# Reading the Binding Site of a DUF5026 Domain, One Mutation at a Time

Trp30 is the residue to notice first on this target. It is a large aromatic side chain sitting in a loop, where a binder can reach it. On one side lie Tyr27 and Lys34, and further off a helix carries three acids: Asp66, Glu67 and Glu70. A greasy strand edge, Phe61 and Leu62, completes the site. A good partner has to satisfy all of these surfaces at once.

The target is a bacterial DUF5026 domain-containing protein, and the binder is a nanobody. Everything below, structures and effects alike, was computed by a prediction model, and no experiment has confirmed any of it. Residues are numbered sequentially along each chain, not by an antibody scheme.

Target sequence: MGLMKETTSAAIDTTAIHPGDLIRAKYADWNEAKNGIVTAVTGGEIRCLYFPGIRNVCNYFLIAADEVTEGLWEVSWSSDMKTIQTEGEQHDA

Starting nanobody, the first baseline: DVQLQESGGGSVQAGGSLTLSCTASGLVSSIRYTGWYRQAPGKERELIATIYSTGDAMYKDSVQGRFIITRDNTGDNTKSTVTLQMNRLKPEDTAVYYCNTRDRDTLKDTWGQGTRVTVSS

In this starting model, the binder's Leu47 and Met58 cover Trp30, its Tyr52 rests on Phe61 and Leu62, and its CDR1 and CDR3 face the acidic helix.

## p.Tyr59Gln

Binder Tyr59, in CDR2, hydrogen-bonded through its backbone to target Lys34 and Tyr50, while its side chain packed against target Asn59. The mutation put a polar, non-aromatic chain there.

In comparison to the baseline, the binder carrying p.Tyr59Gln showed a predicted loss of affinity for the target. The model could not place Gln59 with confidence. The likely cost was the aromatic ring, which glutamine cannot replace. The baseline stayed as it was.

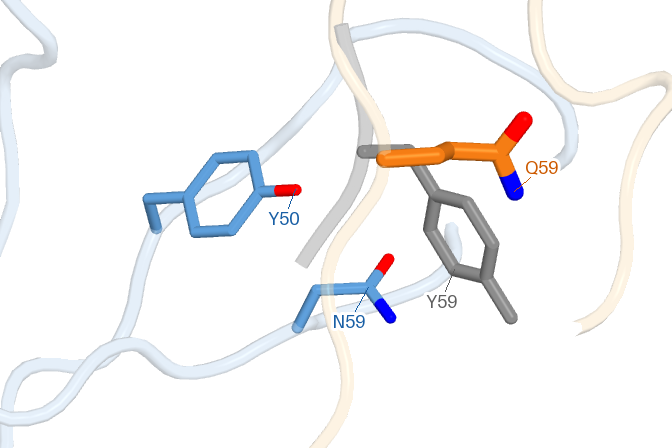
Close-up of p.Tyr59Gln laid onto the earlier pose, with the old side chain in gray, the new one in orange, and target Tyr50 and Asn59 in blue. In every panel, a dashed line is a polar contact in that particular model; some don't hold up in repeat predictions, and the text doesn't count them.

## p.Tyr52Leu + p.Thr54His + p.Asp56Val

These three mutations all fell in CDR2. Tyr52 packed on target Phe61 and Leu62, Thr54 touched Leu62, and Asp56 formed a salt bridge with target Arg47 while packing on Tyr60.

If all three were made, binding of this binder to the target would probably be compromised, according to the model. None of the new side chains settled into a confident position. Valine cannot pair with Arg47, which may have contributed, but the variant does not separate the three effects. The baseline was kept.

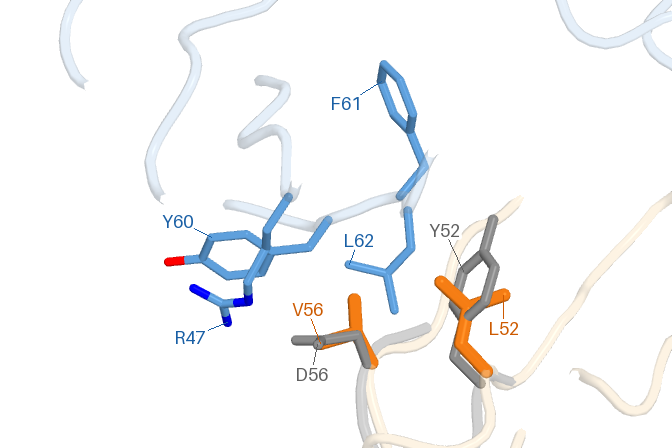
Close-up of p.Tyr52Leu and p.Asp56Val laid onto the earlier pose, with target Arg47, Tyr60, Phe61 and Leu62.

## p.Ala57Gln + p.Leu107Lys

Ala57, in CDR2, made a backbone hydrogen bond to target Asn59. Leu107, in CDR3, lay against Asp66, Glu67 and Glu70, a greasy side chain among three acids.

With this pair, predicted binding improved. Lys107 still packed on Asp66 and Glu70, and Gln57 made only light contact with target Tyr50, Asn59 and Tyr60. Nearby, binder Arg102 gave up a hydrogen bond to Tyr27 and gained a salt bridge with Glu70. A positive charge suits this acidic patch better than leucine does, a plausible reason for the gain, though the two mutations share the credit. This variant became the baseline.

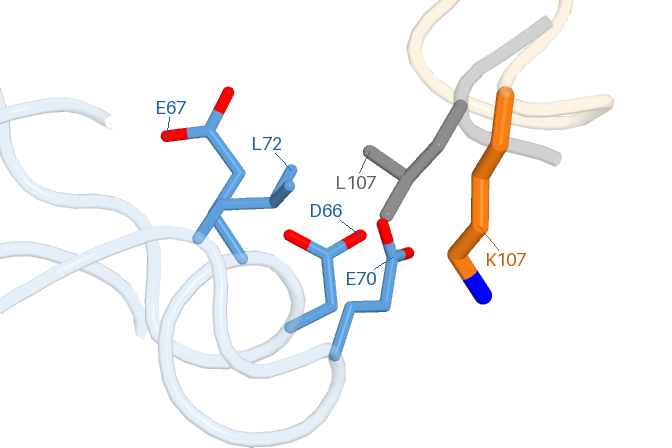
Close-up of p.Leu107Lys, with target Asp66, Glu67, Glu70 and Leu72.

## p.Tyr52Ile

Here Tyr52 was changed alone. It still packed on target Phe61 and Leu62.

Under p.Tyr52Ile, predicted affinity for the target went down sharply. The model found no dependable placement for Ile52. Isoleucine is greasy too, so the loss probably reflects tyrosine's larger, aromatic side chain. The baseline was unchanged.

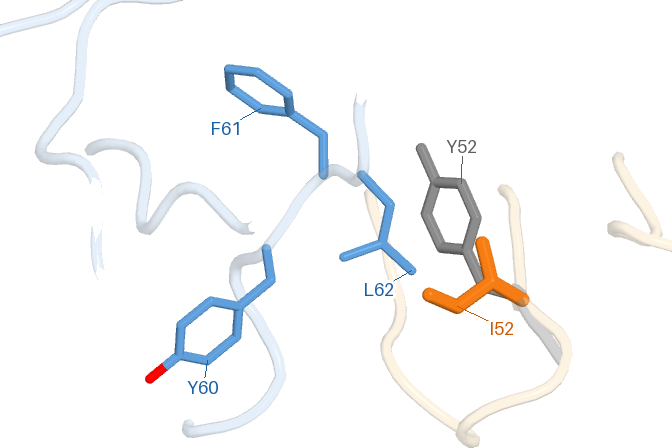
Close-up of p.Tyr52Ile laid onto the earlier pose, with target Tyr60, Phe61 and Leu62.

## p.Arg32Tyr + p.Tyr52Arg

Arg32, in CDR1, packed on target Ala64 and formed salt bridges with Asp66 and Glu67. Tyr52 kept its place over Phe61 and Leu62. The variant removed a charge from the acidic side and put one on the greasy side.

In comparison to the baseline, the binder carrying both mutations showed a large predicted loss of affinity for the target. Neither new residue was placed confidently. Charge and surface were probably mismatched at both positions, though their shares cannot be told apart. The baseline stood.

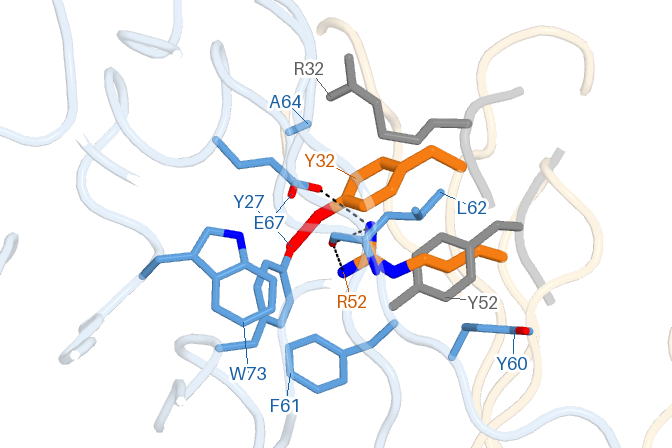
Close-up of p.Arg32Tyr and p.Tyr52Arg, with target Tyr27, Tyr60, Phe61, Leu62, Ala64, Glu67 and Trp73.

## p.Tyr33Arg + p.Tyr59Phe + p.Asp103Ser

Tyr33, in CDR1, hydrogen-bonded to target Tyr27. Tyr59 held Lys34 and Tyr50 through its backbone. Asp103, in CDR3, had no steady contact with the target.

If these mutations were made, binding of this binder to the target would probably be improved, the model suggests. Arg33 kept the bond to Tyr27 and added a salt bridge with Glu67. Phe59 kept both backbone bonds, and Ser103 still touched nothing steadily. Elsewhere, Arg32 traded Asp66 for Glu45, and Tyr52 gained a hydrogen bond to the backbone of Leu62. The new charge pair at position 33 is the clearest candidate reason, but the mutations came together. The variant was carried forward as the baseline.

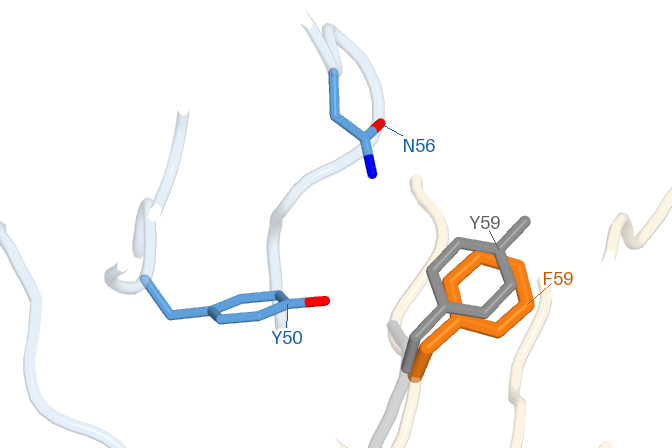
Close-up of p.Tyr59Phe, with target Tyr50 and Asn56.

## p.Arg33His

This variant changed Arg33 alone, with its hydrogen bond to target Tyr27 and its salt bridge to Glu67.

With p.Arg33His, predicted binding weakened. His33 kept only a hydrogen bond to Glu67, and binder Met58 lost its packing on Phe61. Histidine is smaller than arginine and usually uncharged at neutral pH, which fits the loss of the salt bridge. The baseline was retained.

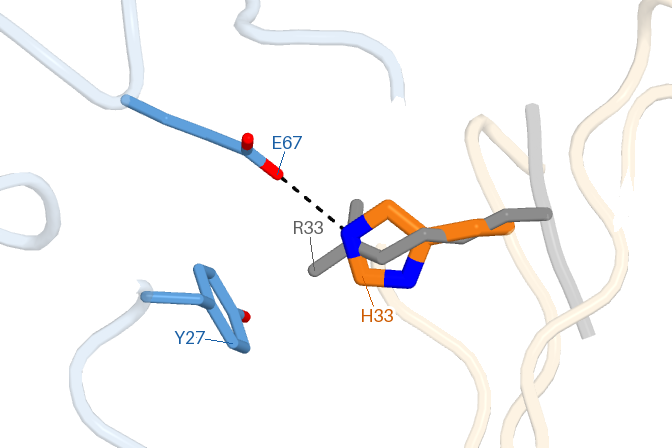
Close-up of p.Arg33His, with target Tyr27 and Glu67.

## p.Met58Ile

Met58, in CDR2, packed on target Trp30, Lys34, Tyr50 and Phe61, at the center of the site.

Under p.Met58Ile, predicted affinity for the target went up. Ile58 packed on the same four residues. Binder Gln64 gained packing on Ile54 but lost a hydrogen bond to Tyr50, and Phe59 lost its backbone bond to Tyr50. These contacts do not explain the gain. They show only that isoleucine, also greasy, fits the same pocket. The variant became the baseline.

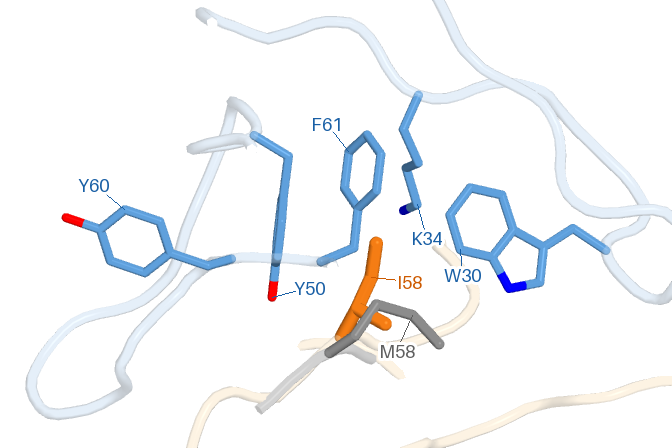
Close-up of p.Met58Ile, with target Trp30, Lys34, Tyr50, Tyr60 and Phe61.

## p.Phe59Tyr

This mutation restored the original tyrosine. Phe59 now made a backbone hydrogen bond to target Lys34 and packed on Ile54.

In comparison to the baseline, the binder carrying p.Phe59Tyr showed essentially no predicted change in affinity for the target. Tyr59's backbone bonded to target Asn59 instead, Thr54 regained Leu62, and Leu47 lost a backbone bond to Asp29. Both side chains are aromatic and similar in size, which may be why the swap was neutral. The baseline kept Phe59.

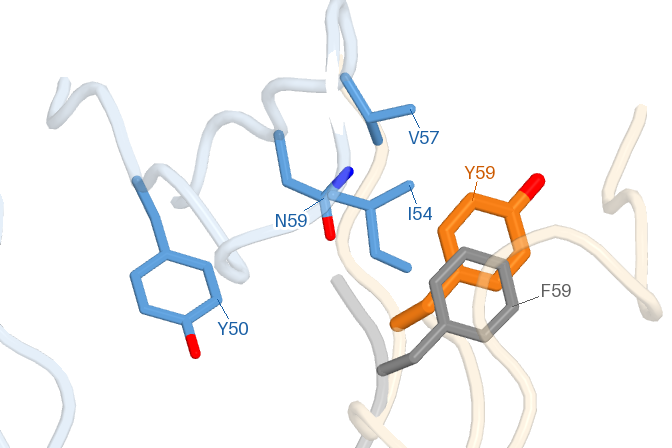
Close-up of p.Phe59Tyr, with target Tyr50, Ile54, Val57 and Asn59.

## p.Phe59Ile + p.Arg102Lys

Phe59 had the contacts just described. Arg102, in CDR3, formed salt bridges with all three helix acids: Asp66, Glu67 and Glu70.

If both mutations were made, binding of this binder to the target would probably be badly compromised, by the model's estimate. Neither new side chain found a confident position. Isoleucine lacks a ring, and lysine, though still positive, may not replace arginine's broader charged group. The variant cannot say which mattered more. The baseline remained.

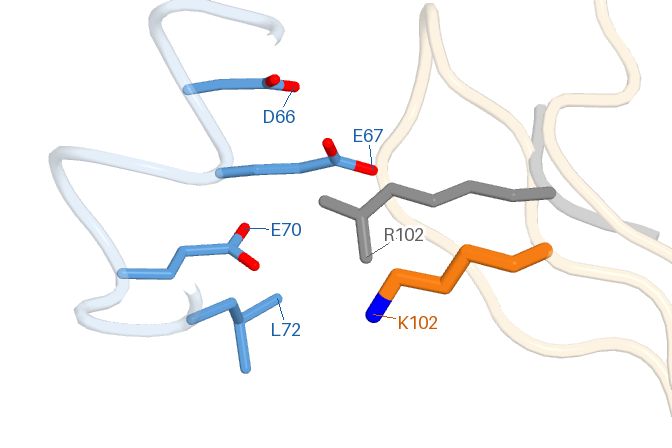
Close-up of p.Arg102Lys, with target Asp66, Glu67, Glu70 and Leu72.

## p.Arg33Ala + p.Gln57Ile + p.Ile58Met

Arg33 held Tyr27 and Glu67. Gln57 packed on target Val57 and made backbone hydrogen bonds to Tyr50 and Cys58. Ile58 filled the pocket around Trp30, and its mutation brought methionine back.

With these three mutations, predicted binding weakened greatly. All three positions lost their confident placement. Alanine carries no charge for Glu67, a likely part of the problem, but the effects are not separated. The baseline was untouched.

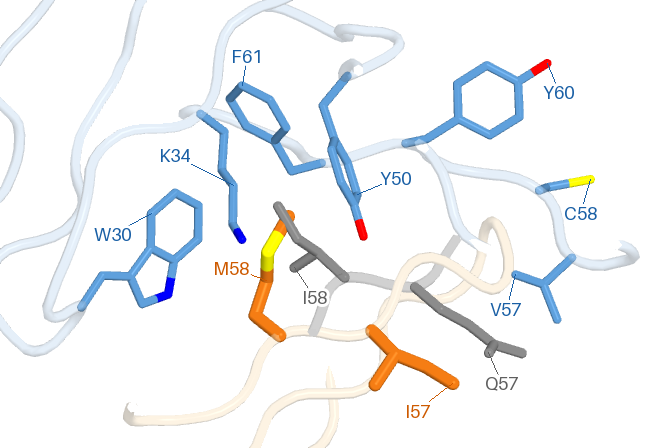
Close-up of p.Gln57Ile and p.Ile58Met, with target Trp30, Lys34, Tyr50, Val57, Cys58, Tyr60 and Phe61.

## p.Arg32Val + p.Arg33Ile + p.Tyr52Asn

Arg32 formed salt bridges with target Glu45 and Glu67 and packed on Ala64. Arg33 paired with Glu67 and Tyr27. Tyr52 packed on Phe61 and Leu62 and hydrogen-bonded to the backbone of Leu62.

Under this triple mutation, predicted affinity for the target went down steeply. No replacement was placed reliably. Two positive charges facing acids were gone, along with an aromatic ring, and any of these losses could have contributed. The baseline held.

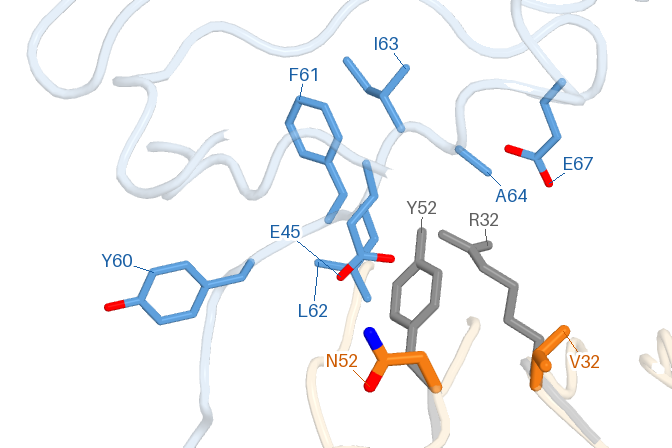
Close-up of p.Arg32Val and p.Tyr52Asn laid onto the earlier pose, with target Glu45, Tyr60, Phe61, Leu62, Ile63, Ala64 and Glu67.

## p.Arg33Phe + p.Tyr52Met + p.Lys107His

Arg33 and Tyr52 had the contacts described above, and Lys107 packed on target Asp66.

In comparison to the baseline, the binder carrying these mutations showed a large predicted loss of affinity for the target. Again the model gave no trustworthy position for the new residues. Phenylalanine cannot form a salt bridge with Glu67, and methionine has no ring, so both changes are suspects. The baseline stayed in place.

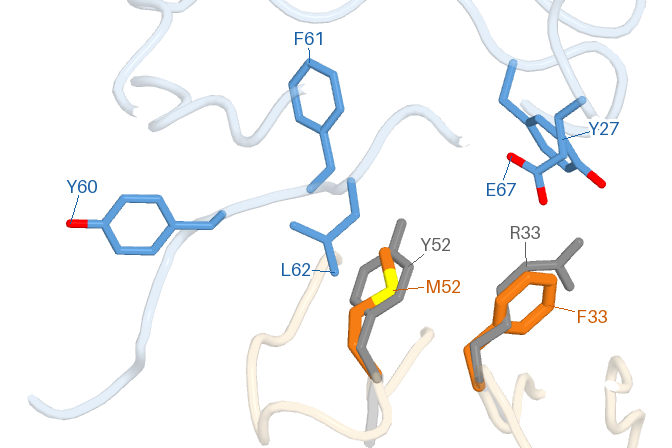
Close-up of p.Arg33Phe and p.Tyr52Met laid onto the earlier pose, with target Tyr27, Tyr60, Phe61, Leu62 and Glu67.

## p.Gln57Val + p.Arg102Lys + p.Lys107Tyr

Gln57 bonded through its backbone to target Tyr50 and Cys58, Arg102 bridged the three helix acids, and Lys107 packed on Asp66.

If these mutations were made, binding of this binder to the target would probably be severely compromised, the model indicates. Val57 made a backbone-to-backbone hydrogen bond with Tyr60, and Tyr107 packed on Asp66 and Glu70. Lys102, however, only grazed Tyr27 and Glu67. The missing salt bridges at position 102 are a likely contributor, not a proven cause. The baseline was kept.

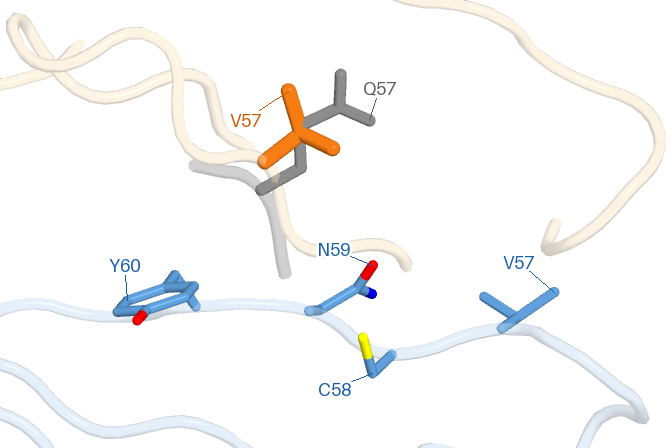
Close-up of p.Gln57Val, with target Val57, Cys58, Asn59 and Tyr60.

## p.Phe59Tyr + p.Lys107Gly

Phe59 again packed on target Ile54, and Lys107 on Asp66. The glycine removed a whole side chain from the acidic side.

With this pair, predicted binding weakened drastically. Neither new residue had a confident pose. Since p.Phe59Tyr alone had been neutral, suspicion falls on the lost lysine, or on the two changes acting together. The baseline did not move.

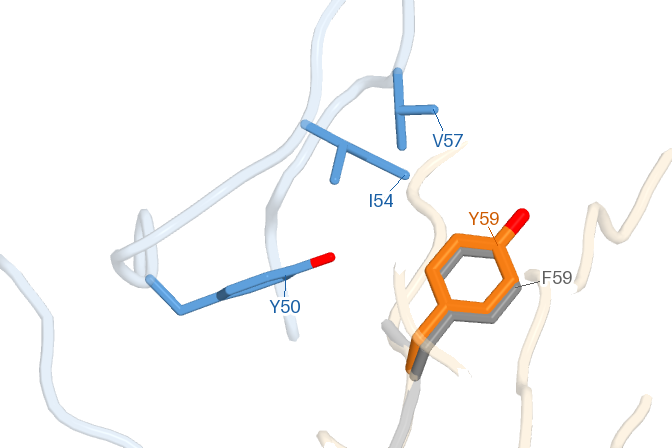
Close-up of p.Phe59Tyr laid onto the earlier pose, with target Tyr50, Ile54 and Val57.

## p.Asp56Tyr

Asp56, in CDR2, formed a salt bridge with target Arg47 and packed on Tyr60.

Under p.Asp56Tyr, predicted affinity for the target went down sharply. Tyr56 could not be positioned with confidence. Tyrosine is bulkier and has no negative charge to offer Arg47, a reasonable explanation for the drop. The baseline remained the one set by p.Met58Ile.

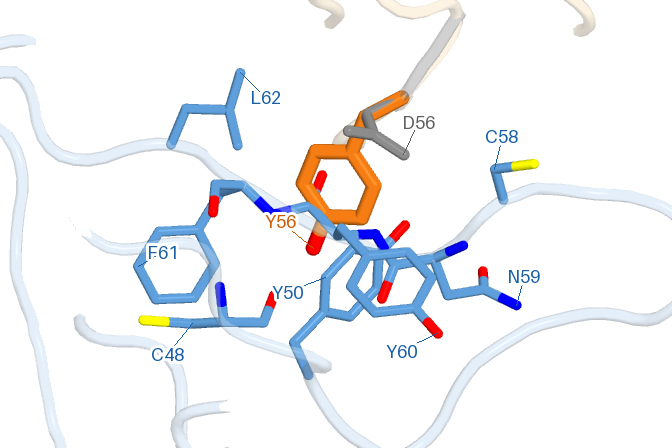
Close-up of p.Asp56Tyr laid onto the earlier pose, with target Cys48, Tyr50, Cys58, Asn59, Tyr60, Phe61 and Leu62.

## The best design overall

That baseline is the best design overall, with predicted binding far better than the start's. It carries p.Tyr33Arg, p.Ala57Gln, p.Met58Ile, p.Tyr59Phe, p.Asp103Ser and p.Leu107Lys.

Final nanobody: DVQLQESGGGSVQAGGSLTLSCTASGLVSSIRRTGWYRQAPGKERELIATIYSTGDQIFKDSVQGRFIITRDNTGDNTKSTVTLQMNRLKPEDTAVYYCNTRSRDTKKDTWGQGTRVTVSS

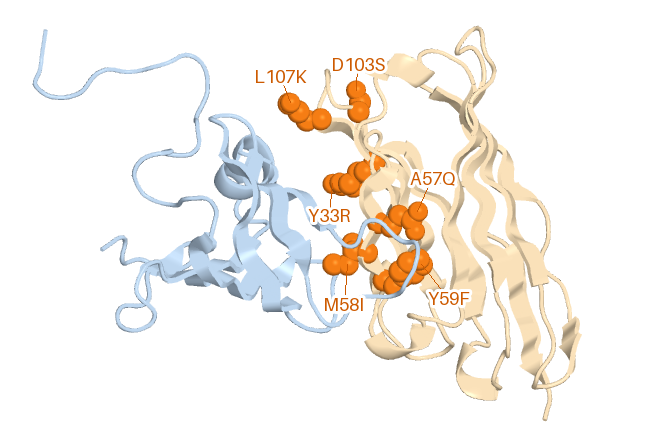
The whole final complex, with the target in pale blue, the binder in pale orange, and the side chains that differ from the start as orange spheres.

## What this target wants from a binder

The predictions favor positive charge facing the acids. Position 33 gives the clearest evidence: arginine arrived in an improving group, and histidine alone was worse. Arginines at 32 and 102 also look valuable, though they were only ever changed in company. Lysine at 107 came in with a gain, and glycine there looked costly.

On the greasy side, the predictions favor tyrosine at 52. Isoleucine alone failed badly, and no variant that replaced this tyrosine did well. Position 59 wants an aromatic ring, with phenylalanine and tyrosine about equal. Position 58 wants a greasy side chain, and isoleucine was predicted to beat methionine. Position 56 should keep its aspartate for Arg47.

Positions 57 and 103 remain open, because their mutations were never tested alone. What to avoid is clearer: neutral side chains in place of the arginine at 33, small or non-aromatic ones at 52, and anything that costs the negative charge at 56.